Biochemist: What is the target, and what binder do we start from?

Structural biologist: The target is a DUF1748-domain-containing protein from Agaricomycetes incertae sedis, possibly just one domain of it. The binder is an 87-residue minibinder.

Target: MLGTLIHWGIDAVLLSAFLAGIRRTTGLTPKLSDVPNKDVRQLLRSYLEFGEYIFDFAVVIFGRSTSFERRS

Starting binder: HHHMSRSELKRFVRDIANYAKRKLRLIVRGAVRYLRRTIAAADAAPPSELSEEEKRRTKRDGRALIRASYDTGDFIADALDQFHAAV

Biochemist: What does the site look like?

Structural biologist: It is largely helical and hydrophobic, with the target's Ile10, Leu14, Phe18, Phe55 and Phe62 among its nonpolar residues and Asp11 supplying a charge. Two binder helices lie against it. Every structure and binding effect here is a prediction, not an experimental finding. Each trial is compared with the baseline, the best design so far.

Biochemist: What happens with K23R+T72W?

Structural biologist: Computed binding goes down. In the baseline, Lys23 on the binder's first helix forms a salt bridge with the target's Asp11, and Thr72 on the second rests against the target's Phe18 and Gly21. The mutant cannot be placed reliably. Arginine keeps the charge, so I suspect tryptophan's bulk, but the two aren't separated.

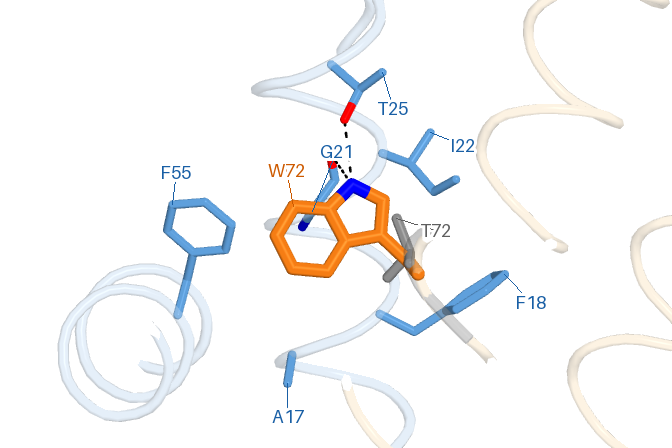
T72W near the target's Phe18 and Gly21, with the old side chain gray, the new one orange and target residues blue. Dashes in these pictures mark polar contacts in a single prediction; some don't hold up in repeat predictions, and the text doesn't count them.

Biochemist: And L65R+A79V, both on the second helix?

Structural biologist: Computed binding drops sharply. The binder's Leu65 lies against the target's Thr26 and Leu28, and its Ala79 against Phe62. The new contacts are uncertain. Putting a charge in place of a hydrophobic contact could be costly, though valine may contribute.

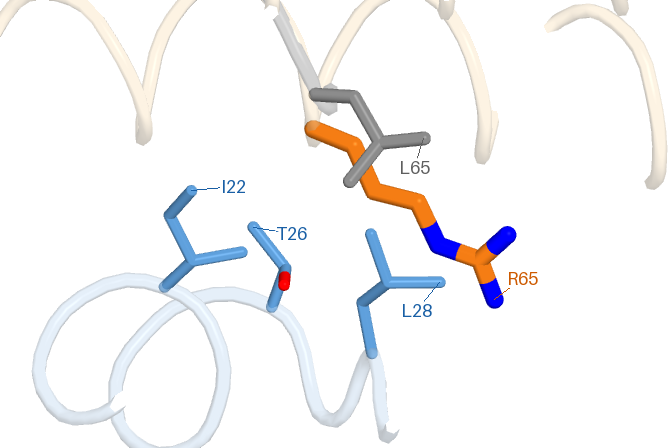
L65R with the target's Ile22, Thr26 and Leu28.

Biochemist: What about I76L+Q82F?

Structural biologist: Computed binding holds about level. The binder's Leu76 keeps isoleucine's contacts with the target's Ala17 and Phe18 and also reaches Phe55. Its Phe82 adds the target's Ile61 to glutamine's contact with Phe62. The extra contacts bring no net gain, and the baseline stays.

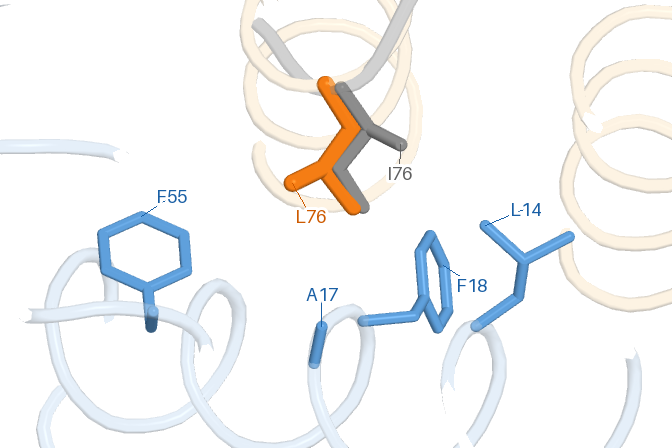
I76L among the target's Ala17, Phe18 and Phe55.

Biochemist: How does D15P+S69A fare?

Structural biologist: It lowers computed binding, and the model cannot settle on an arrangement. In the baseline, the binder's Asp15 has no lasting target contact, while Ser69 touches the target's Phe18. Proline lacks a backbone NH for hydrogen bonding and might disturb the first helix here, but alanine isn't cleared.

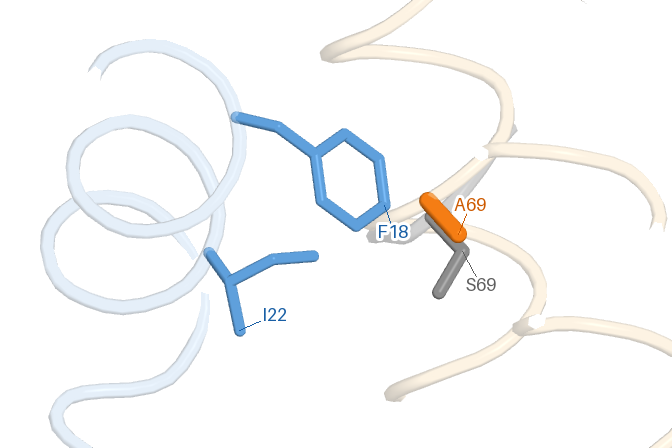
S69A beside the target's Phe18 and Ile22.

Biochemist: What does A31M+S69V do?

Structural biologist: Computed binding falls. The binder's Ala31 and Ser69 flank the target's Phe18 from separate helices. Enlarging both may crowd that ring, though there is no dependable mutant structure to show it.

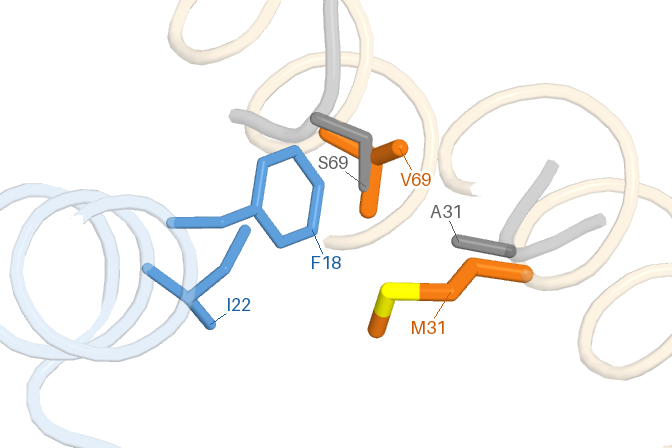
S69V and A31M around the target's Phe18 and Ile22.

Biochemist: And S69I alone?

Structural biologist: Down goes computed binding, this time from a single mutation. The binder's small serine fits beside the target's Phe18, whereas the isoleucine version has no trustworthy placement. I infer there is little room for a branched side chain.

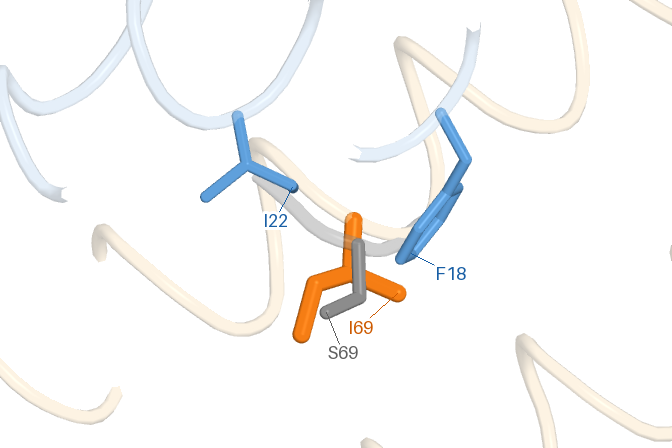
S69I next to the target's Phe18 and Ile22.

Biochemist: What comes of R22P+I76L?

Structural biologist: Computed binding goes up, and this pair becomes the baseline. The binder's Leu76 again adds the target's Phe55 to Ala17 and Phe18. Position 22, on the first helix, has no persistent target contact as arginine or proline. Elsewhere, the binder's Phe83 gains the target's Ile61 and its Ala79 loses Phe62. Leucine's reach is a plausible benefit, but this trial can't divide the credit.

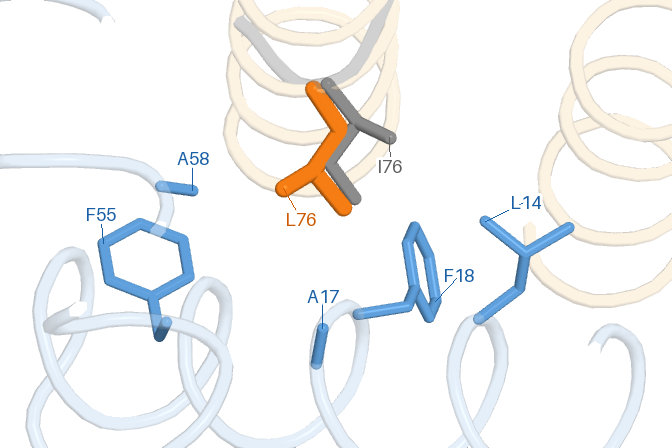
I76L with the target's Ala17, Phe18, Phe55 and Ala58.

Biochemist: Does R37D change anything?

Structural biologist: Computed binding is essentially unchanged. Neither residue at this first-helix position holds on to the target, which probably explains why reversing the charge matters so little. The baseline keeps arginine.

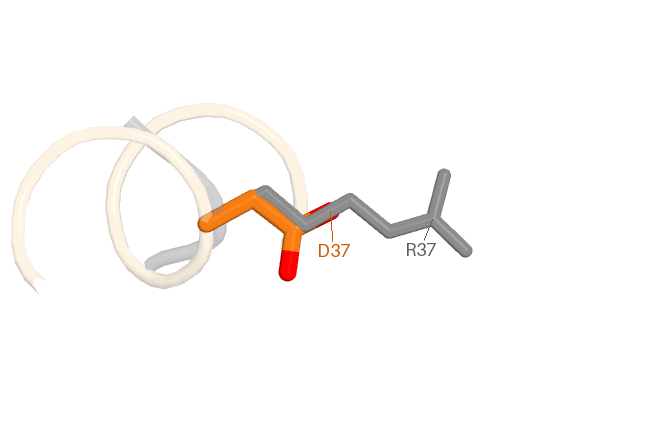
R37D, with no target residue near enough to draw.

Biochemist: What about L76I+Q82M?

Structural biologist: This pair takes computed binding down. The binder's Ile76 gives up the target's Phe55, and its Lys23 loses a contact with Leu14. Methionine at 82 meets the target's Phe62, where glutamine only grazes Ile61 and Ser65, but the combination still falls short.

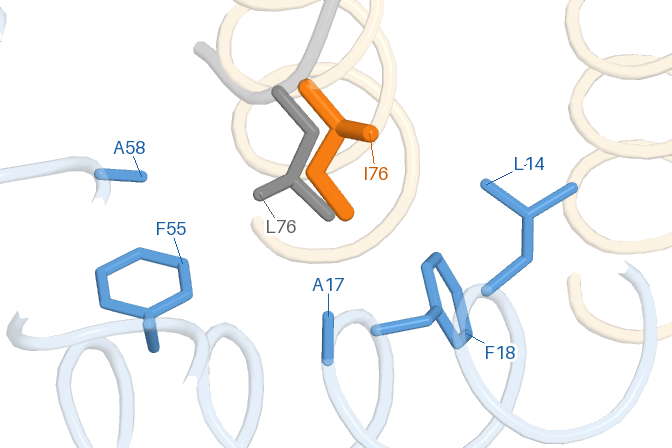
L76I among the target's Ala17, Phe18 and Phe55.

Biochemist: And L35G, on the first helix?

Structural biologist: Computed binding rises, so Gly35 joins the baseline. Neither leucine nor glycine has a stable target contact, although the binder's Leu65 shifts from the target's Leu28 to Ile22. Glycine usually destabilizes helices and might let this one adjust, but the contacts don't really explain the gain.

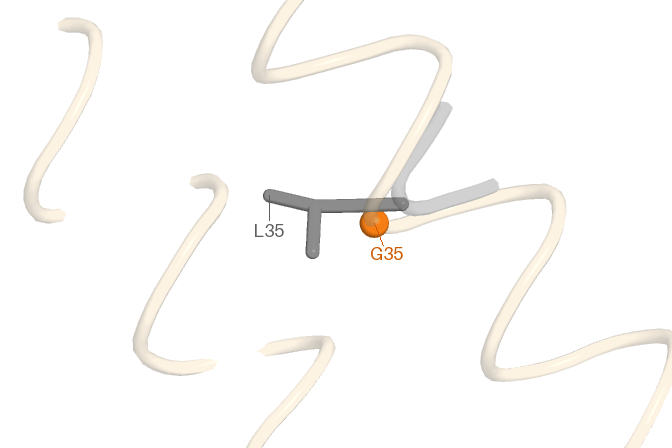
L35G, with no target residue within drawing range.

Biochemist: How does A31S+A64V+F83M turn out?

Structural biologist: Computed binding declines. The binder's Ser31 still touches the target's Phe18, and Val64 makes fuller contact with Thr26 than alanine does. Met83, however, only brushes the target's Ile61, which phenylalanine sits against. That looser fit or a hydroxyl beside Phe18 might cost something; no mutation is isolated.

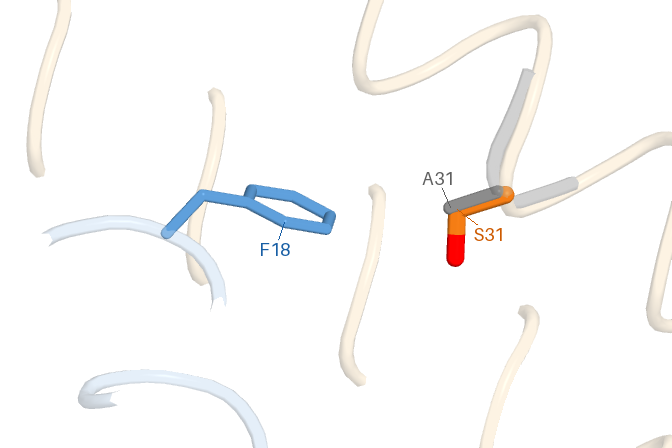
A31S beside the target's Phe18.

Biochemist: What is the result of S69V+D78V?

Structural biologist: A large fall in computed binding. The binder's Val69 touches the target's Ile22 as well as Phe18, and Val78 keeps aspartate's contact with Phe62, so lost contacts don't account for it. Valine at 69 may be too tight a fit, as isoleucine seems to be, though removing the charge at 78 could also matter.

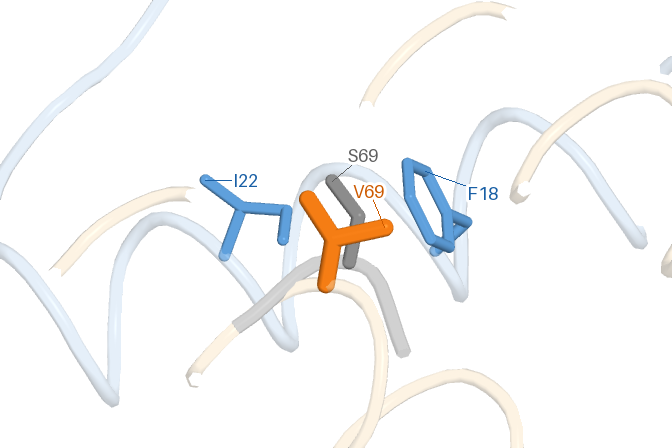
S69V against the target's Phe18 and Ile22.

Biochemist: And E54S+S69A?

Structural biologist: Computed binding stays about where it is, as does the baseline. Binder position 54, on the second helix, stays clear of the target, and Ala69 touches the target's Phe18 just as serine does. Smallness seems to matter more than the hydroxyl, which also casts suspicion on proline in the earlier D15P+S69A.

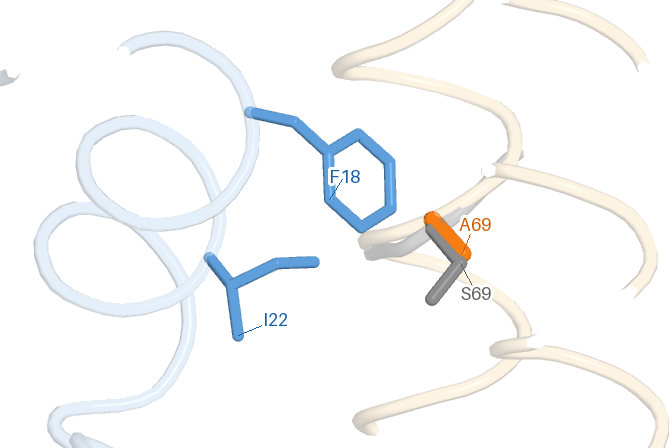
S69A near the target's Phe18 and Ile22.

Biochemist: What happens with I16L+L76Y+F83R?

Structural biologist: Computed binding goes down steeply. The binder's Leu16 keeps the target's Ile10. Tyr76 hydrogen-bonds to the target's Ala17 backbone and touches Phe55 and Ala58, but loses Phe18. Arg83 still meets Ile61 while bringing its positive charge near the target's Arg64. Repulsion and the lost Phe18 contact plausibly outweigh the additions, which include hydrogen bonds from the binder's Tyr19 to the target's His7 backbone and from Gln82 to Ser65.

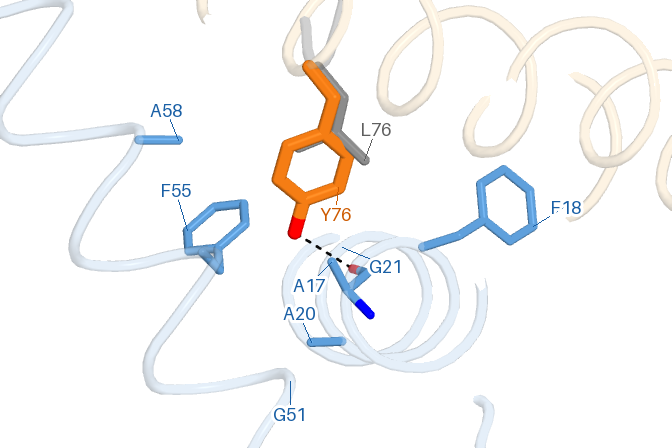
L76Y with the target's Ala17, Phe18, Phe55 and Ala58.

Biochemist: How about I16L+A86G?

Structural biologist: There is no real change in computed binding, and neither mutation is kept. On the first helix, leucine covers the target's Ile10 as isoleucine does, while binder position 86 makes no regular target contact. So Leu16 is unlikely to be behind the previous drop.

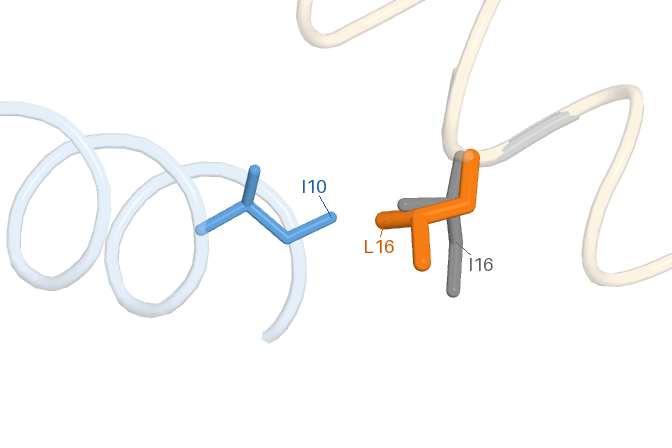
I16L against the target's Ile10.

Biochemist: What does L76I do by itself?

Structural biologist: It brings computed binding down. The binder's isoleucine retains the target's Ala17 and Phe18 but misses Phe55. This isolates leucine's advantage in the current baseline. The two are isomers, and leucine's branch, farther from the backbone, presumably suits the space between those aromatic rings.

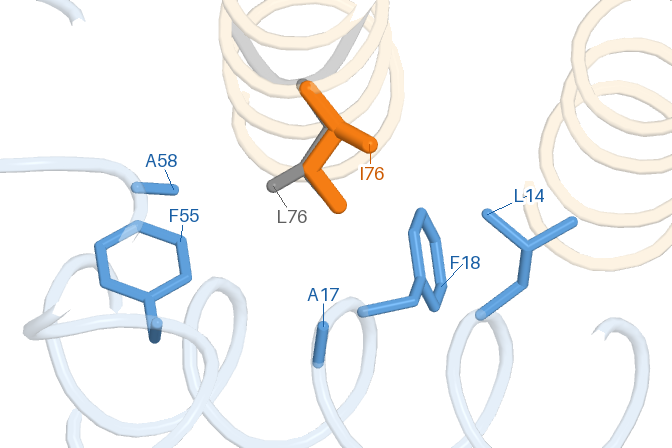
L76I near the target's Ala17, Phe18 and Phe55.

Biochemist: And A79V+F83M+H84E?

Structural biologist: Computed binding goes up, and all three enter the baseline. The binder's Ala79 touches the target's Ala58, whereas Val79 extends to Ile61 and Phe62 too. Met83 maintains the contact with Ile61, and position 84 stays off the target. Valine may fill a hydrophobic gap. Still, both Val79 and Met83 appear in earlier losing combinations, so their partners or the background evidently matter.

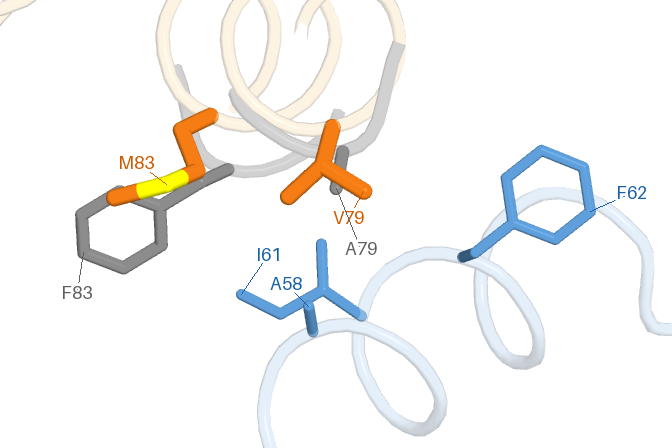
A79V and F83M with the target's Ala58, Ile61 and Phe62.

Biochemist: What about A20S+L24M?

Structural biologist: Computed binding hardly moves. On the first helix, Ser20 preserves alanine's contact with the target's Leu14, and Met24 settles against that residue where leucine only skims it. Meanwhile the binder's Asp78 loses the target's Phe62. These changes may cancel or simply be minor, and the baseline stands.

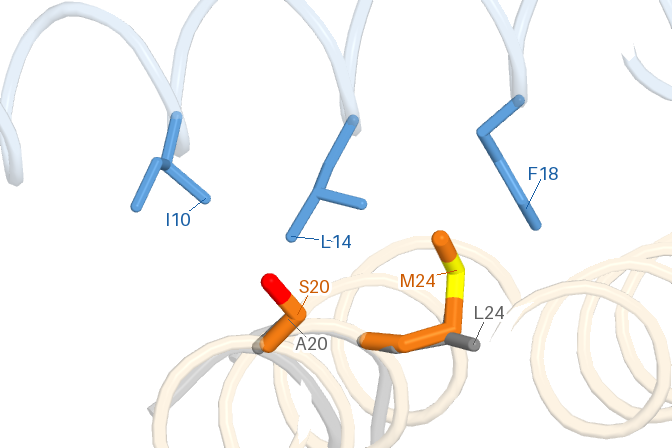
A20S and L24M around the target's Ile10, Leu14 and Phe18.

Biochemist: How does A40V+Q82I fare?

Structural biologist: Up goes computed binding, and both are kept. The binder's Gln82 touches the target's Phe62 and hydrogen-bonds to Ser65. Ile82 gives up that bond but contacts Ile61, Phe62 and Ser65, while the binder's Asp78 loses Phe62. Position 40, on the first helix, has no sustained target contact either way. Isoleucine's shape may suit this patch, although it isn't isolated, and the combinations with phenylalanine or methionine there bring no gain.

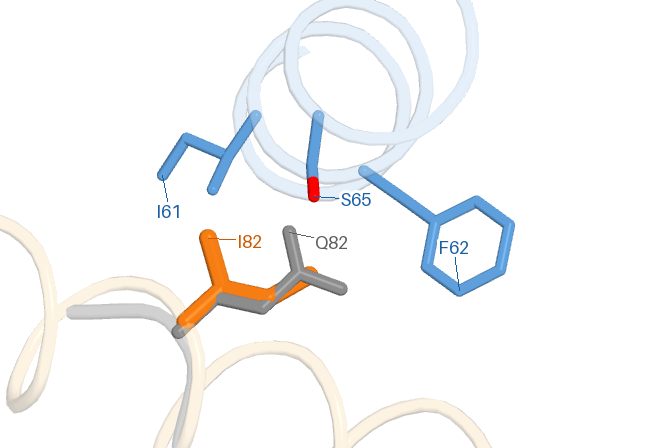
Q82I with the target's Ile61, Phe62 and Ser65.

Biochemist: Which design is best overall?

Structural biologist: This last one, carrying R22P+L35G+A40V+I76L+A79V+Q82I+F83M+H84E. Its computed binding is far above that of the starting binder, and its interface is predicted with confidence.

Final binder: HHHMSRSELKRFVRDIANYAKPKLRLIVRGAVRYGRRTIVAADAAPPSELSEEEKRRTKRDGRALIRASYDTGDFLADVLDIMEAAV

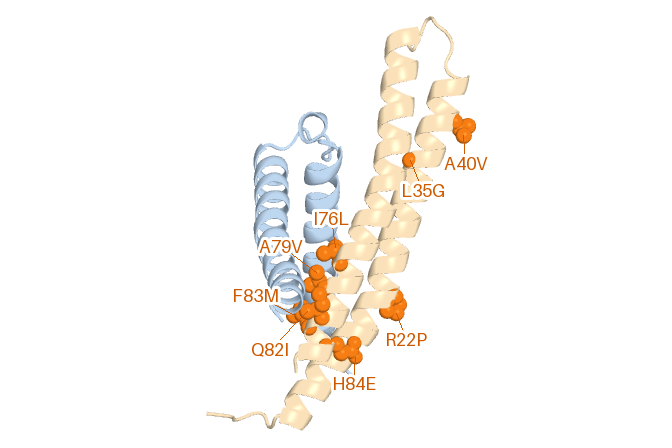
The final complex, with the target pale blue, the binder pale orange and side chains that differ from the start as orange spheres.

Biochemist: So what does this target want from a binder?

Structural biologist: The predictions favor a broad hydrophobic face with closely fitted side chains. On the binder's first helix, Phe12 and Ile16 cover the target's Leu2, with Ile16 also on Ile10, and Ala20 and Ile27 meet Leu14. Tyr19 and Lys23 give the target's Asp11 a hydrogen bond and a salt bridge. Several of these are never varied, so their importance is inferred from structure.

The target's Phe18 is ringed by the binder's Ile27, Val28, Ala31, Ser69, Thr72 and Leu76. The best-supported preferences are leucine over isoleucine at 76, where it reaches the target's Phe55, and a small residue, serine or alanine, at 69. Along the second helix, the favored design keeps Leu65 against the target's Ile22 and Phe75 against Phe55, then lays nonpolar Val79, Ile82 and Met83 over the patch around Ile61 and Phe62.

The predictions discourage branched residues at binder position 69. Less certainly, since they come in combinations, they discourage bulk at 31 or 72, tyrosine at 76, proline at 15, and arginine at 65 or at 83, near the target's Arg64. Extra contacts alone don't ensure better computed binding, and a mutation away from the interface, like L35G, can raise it.